User: The target is the thiol:disulfide interchange protein TlpA from Pseudomonadota.

Target sequence: MAFAKTPGEVAVGAVLPDATMTGLTVPYRKLSDFRGKPLIINVWASWCGPCRAEMGSLERLSRLKGASQFTLIGISTDDHPEAALVFVQRTGTSFGHFIDQRLVLENMLGADRLPLTVLVDAQGRVVDKIVGAREWDSPESLKLIGKAFRIRL

Starting minibinder: DDDDDYVSEELIEELLEVLKEYGFDEEYKEFVEYFKDPKNRTYEAYMPLRRFVHEKFKERGLDYVEYYRRR

All structures and outcomes here are computed, not measured, with each effect judged by how a structure prediction model scores the interface.

What does L11Y+V65L do to the binder?

Reply: Predicted binding is far weaker, and the starting design remains the running best. Binder L11 in helix 1 packs on target W47, and V65 in helix 4 on target Q101 and R102. Both replacements are larger and might crowd these sites, but the variant has no reliable pose to show whether they do.

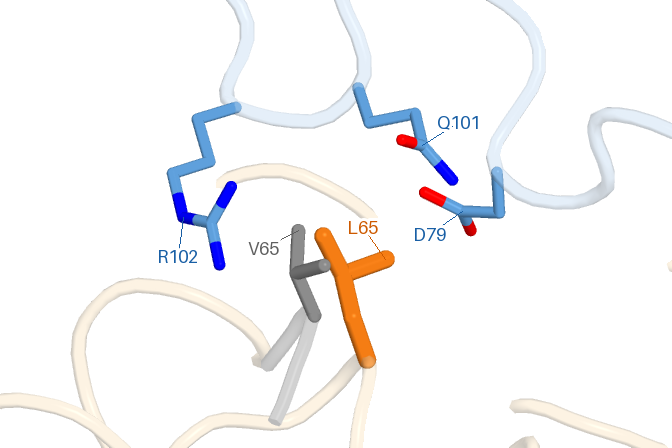
V65L near target D79, Q101 and R102, with the old side chain gray, the new one orange and target residues blue. These views use one predicted model apiece and draw its polar contacts as dashes; the text counts only contacts that most of the models share.

User: What about E27L+F31I, both in helix 2?

Reply: This variant ranks worse and is dropped. Binder F31 lies against target M1 and F3, a contact the smaller, branched isoleucine does not keep. E27 has no stable partner, and L27 only grazes target M1. Either the lost packing or a disturbance of the helix could be responsible.

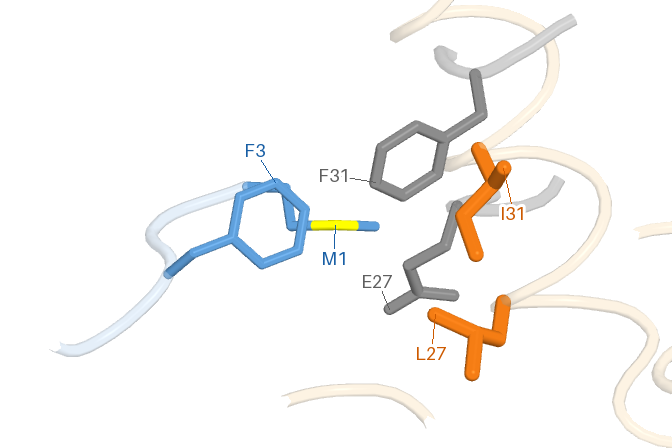
F31I and E27L beside target M1 and F3.

User: How does E44L+V65T fare?

Reply: The score is about level, so the running best stays. In binder helix 3, E44 forms a salt bridge with target R113, whereas L44 simply packs against that arginine. T65, close to valine in shape, still touches target Q101 but loses R102. Both positions seem to tolerate some change in polarity.

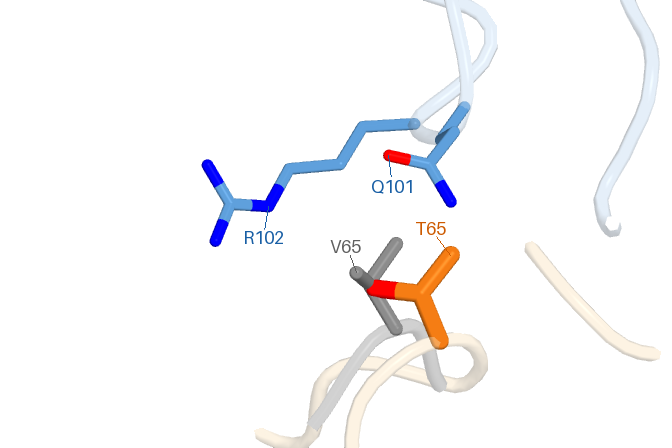
V65T next to target Q101 and R102.

User: And Y64D+R69F in helix 4?

Reply: The modelled interaction gets much weaker, and neither edit is kept. Binder Y64 just brushes target D79, and R69 has no consistent contact. An aspartate at 64 could repel D79, but the model cannot place this variant with confidence, so that is only an inference.

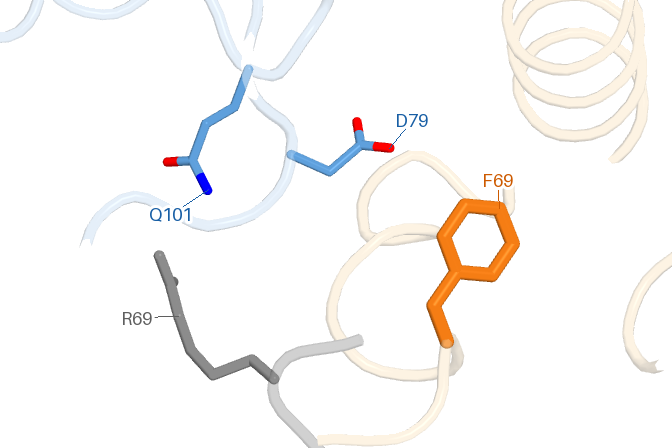
R69F, laid onto the earlier design's pose, with target D79 and Q101.

User: What happens with Y6L+H54R?

Reply: Predicted binding hardly moves, and the variant is set aside. In helix 3, binder H54 hydrogen-bonds to target D79 and packs on L103. The longer, positive R54 keeps that packing, forms a salt bridge with D79 and hydrogen-bonds to the target's Q101 backbone. In the opening loop, L6 loses the faint touch of Y6 on target W47. Binder R50 gains packing on target L103, while binder D4 and F52 lose theirs on target G49 and F3. Gains and losses may cancel.

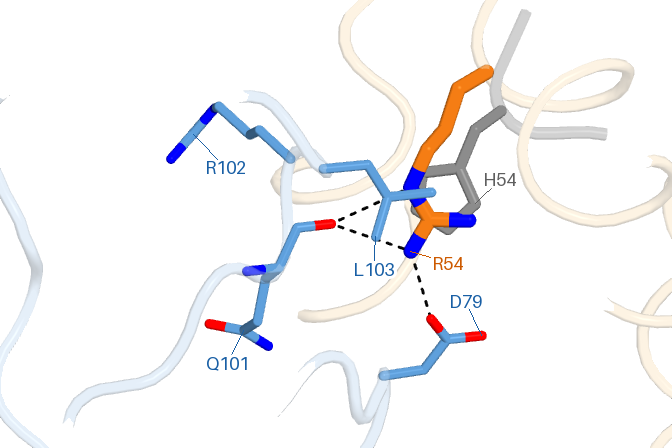
H54R among target D79, Q101, R102 and L103.

User: What does R69K do alone?

Reply: It ranks about the same and is not carried forward. The positive charge is preserved, and neither side chain holds a contact with the target. Binder R50 again picks up target L103 and binder F52 leaves target F3, with no apparent net effect.

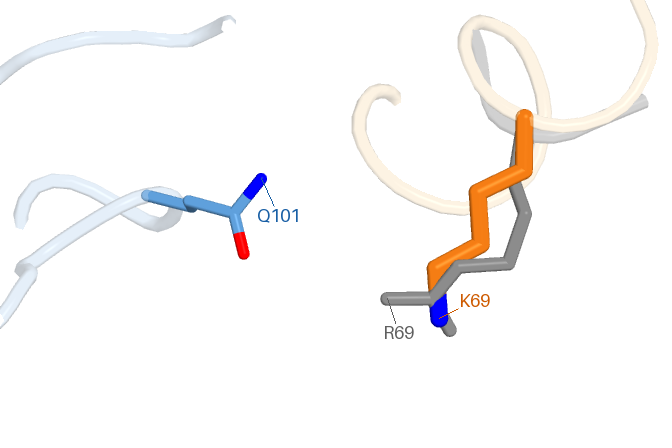
R69K near target Q101.

User: What about D4Y, in the opening loop?

Reply: This variant is predicted to bind better and becomes the running best. Binder D4 packs on target G49, and their backbones share a hydrogen bond. Y4 keeps these contacts and also packs on target P50. Aromatic rings sit well against proline, so the added nonpolar contact plausibly explains the gain.

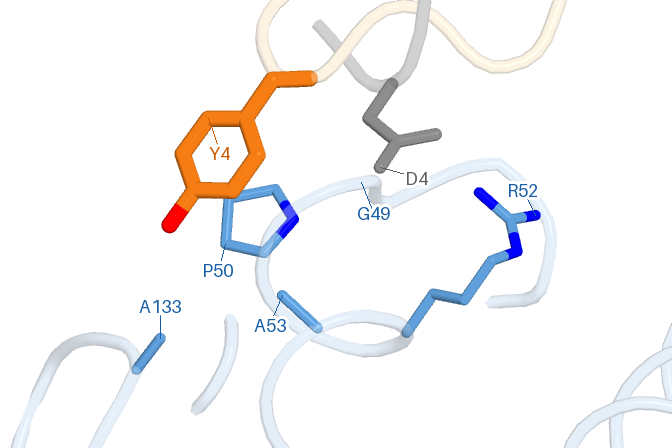
D4Y with target G49, P50, R52, A53 and A133.

User: How does E13Q+Y68L do on top of that?

Reply: The modelled interaction gets stronger, and both edits join D4Y in the running best. In helix 4, binder Y68 hydrogen-bonds to target H80 and packs on it. L68 gives up the bond but packs on both D79 and H80, so a compact nonpolar side chain may fit better. Position 13 in helix 1 has no lasting contact either way, though removing its charge could contribute. The gain comes despite binder E14 now lying near the like-charged target D79.

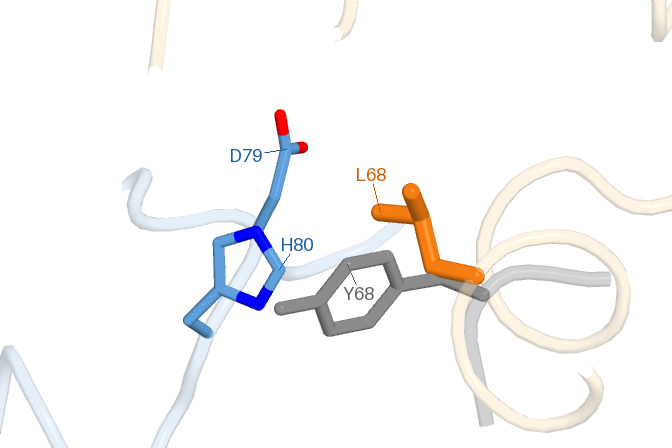
Y68L against target D79 and H80.

User: And A45E+D63W?

Reply: The variant is far inferior by the score, so it is discarded. Binder D63, in the loop before helix 4, forms a salt bridge with target R102 that a bulky, neutral tryptophan cannot make. A45E puts a charge at a helix 3 position with no regular target contact. No trustworthy pose emerges, and the lost bridge is just one possible cause.

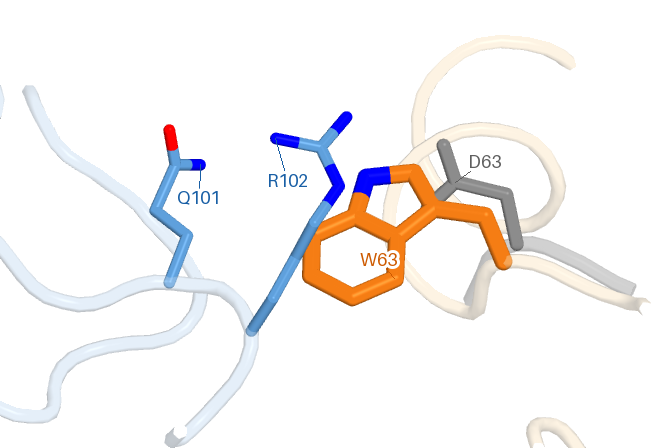
D63W, laid onto the earlier design's pose, near target Q101 and R102.

User: What comes of L11Q+A45L?

Reply: Predicted binding is weaker, leaving the running best as it is. Binder Q11 still packs on target W47, but a polar amide is probably a poorer partner than leucine for that ring. L45, like alanine, stays off the target. Binder M47 also loses its packing on target R113, and binder R50 on target L103, so either edit may be shifting helix 3.

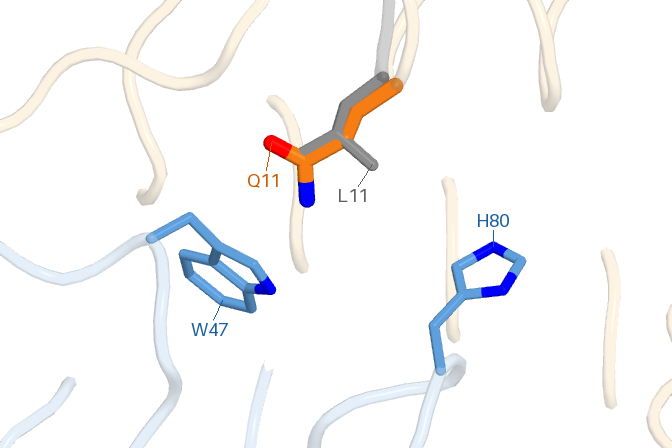
L11Q beside target W47 and H80.

User: What about E27D+Y46R?

Reply: It ranks far worse and is not kept. Binder Y46 in helix 3 packs on target W47, while E27 has no steady partner. Replacing the ring with a flexible, charged arginine may break up the nonpolar cluster around W47, though without a dependable pose the edits cannot be separated.

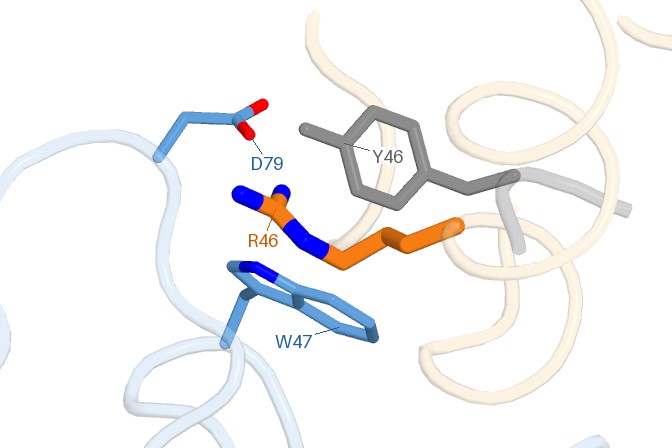
Y46R, laid onto the earlier design's pose, with target W47 and D79.

User: And E27A by itself?

Reply: The score is essentially unchanged, so the running best stands. Position 27 remains out of contact and evidently does not need glutamate. Binder F31 comes away from target M1 and F3, and binder F52 from F3, at no clear cost. That patch looks dispensable, which casts doubt on lost packing as the explanation for E27L+F31I.

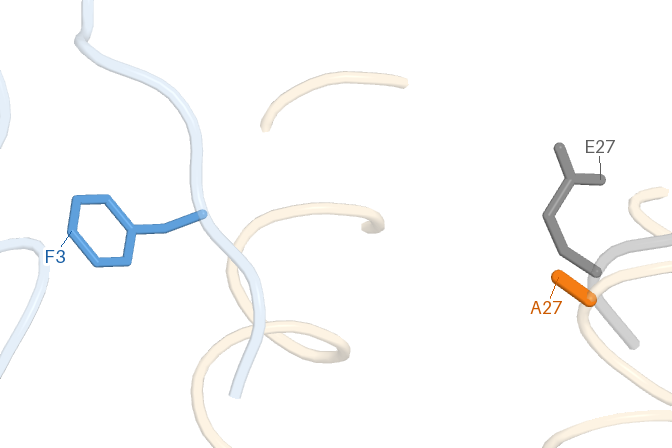
E27A near target F3.

User: How does Y43S+E44D, in helix 3, fare?

Reply: It is superior by the score, and both edits enter the running best. Binder Y43 packs on target W47 and P50, while the small S43 packs on W47 and C48. By this stage E44 no longer holds target R113 steadily, and the shorter D44 restores that salt bridge. Binder D5 now reaches target P50, and binder R50 trades packing on target L103 for T77. Less bulk at 43 may let the binder settle closer, but the restored charge pair could matter as much.

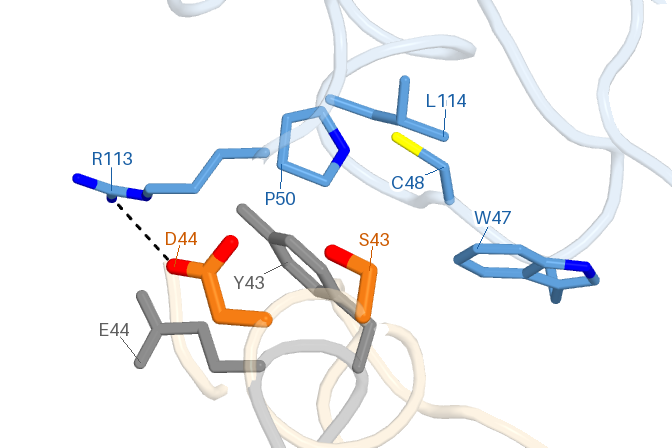
Y43S and E44D with target W47, C48, P50, R113 and L114.

User: What does Y34L+F52A do?

Reply: Predicted binding stays about the same, and the edits are left out. Binder position 34 in helix 2 and position 52 in helix 3 have no persistent target contact before or after, so their rings appear unnecessary for the interface. Small shifts elsewhere, including binder Y4 losing its packing on target G49, have little net effect.

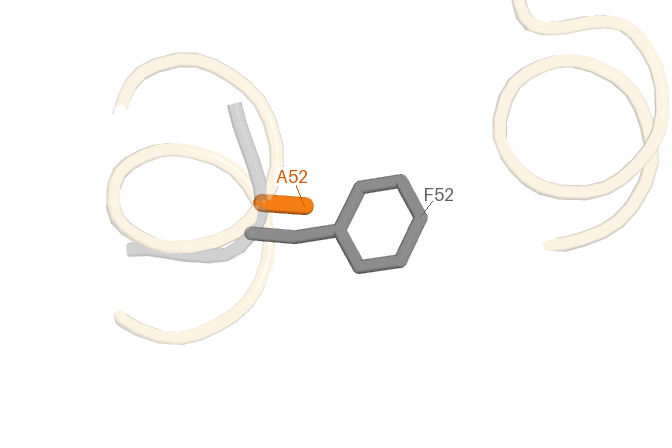
F52A, with no target residue close enough to be drawn.

User: And E14Q+V65G?

Reply: This variant is predicted to bind worse and is dropped. In helix 1, binder Q14 removes the like-charge pairing with target D79 and keeps the hydrogen bond to H80, but no longer packs on that histidine. G65 loses valine's contacts with target Q101 and R102, and glycine tends to loosen helices. These losses may outweigh the charge relief and the new contacts of binder R50 with target L103 and binder R51 with target N107.

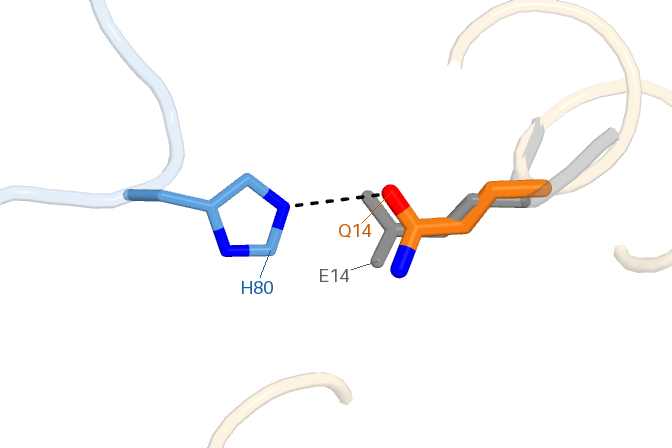
E14Q next to target H80.

User: What about R50H+H54Q?

Reply: The modelled interaction gets far weaker, and the running best is unchanged. From helix 3, binder R50 forms salt bridges with target D79 and E106, hydrogen-bonds to the T77 backbone and packs on T77 and D79. Binder H54 bonds to D79 and packs on target L103. A shorter, mostly neutral histidine at 50 is unlikely to sustain that network, but no pose is well supported, and H54Q may share the blame.

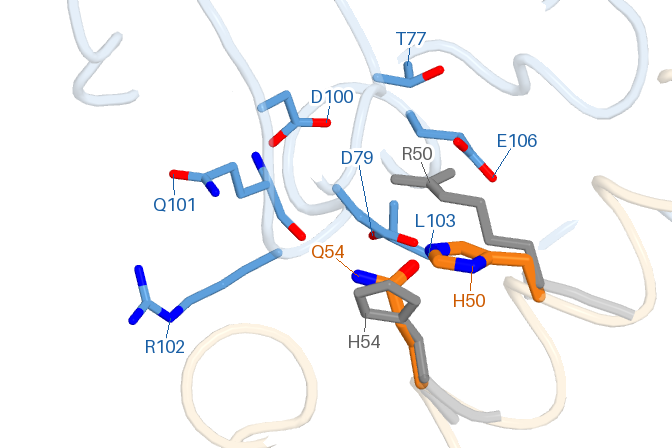
R50H and H54Q, laid onto the earlier design's pose, with target T77, D79, L103 and E106.

User: Which design is best overall?

Reply: The one carrying D4Y+E13Q+Y43S+E44D+Y68L, which ranks far better than the start and has a confidently predicted interface.

Final sequence: DDDYDYVSEELIQELLEVLKEYGFDEEYKEFVEYFKDPKNRTSDAYMPLRRFVHEKFKERGLDYVEYLRRR

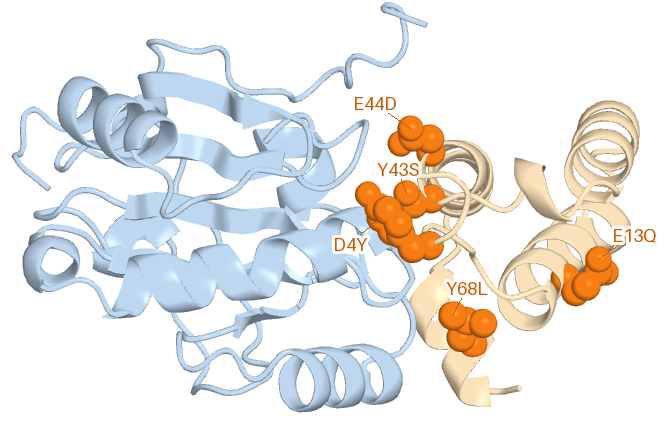
The final complex, with the target pale blue, the binder pale orange and side chains that differ from the start as orange spheres.

User: What does this target want from a binder?

Reply: The predictions favor nonpolar packing around target W47, supplied by binder V7, L11, Y46 and M47, and an aromatic ring at binder position 4 against target P50. They also favor a small S43 together with D44, which pairs with target R113.

The target's acidic D79 and E106 suit positive or hydrogen-bonding partners: binder R50, R51 and histidine or arginine at 54. Nearby, the modelled interface uses binder D63 against target R102, valine or threonine at 65 against target Q101, and E14 and L68 against target H80.

The predictions argue against tyrosine or glutamine at binder position 11, arginine at 46, histidine at 50, tryptophan at 63, aspartate at 64, and leucine or glycine at 65. Each appears only alongside another edit, so these warnings are tentative. Contacts with target M1 and F3 appear to add little.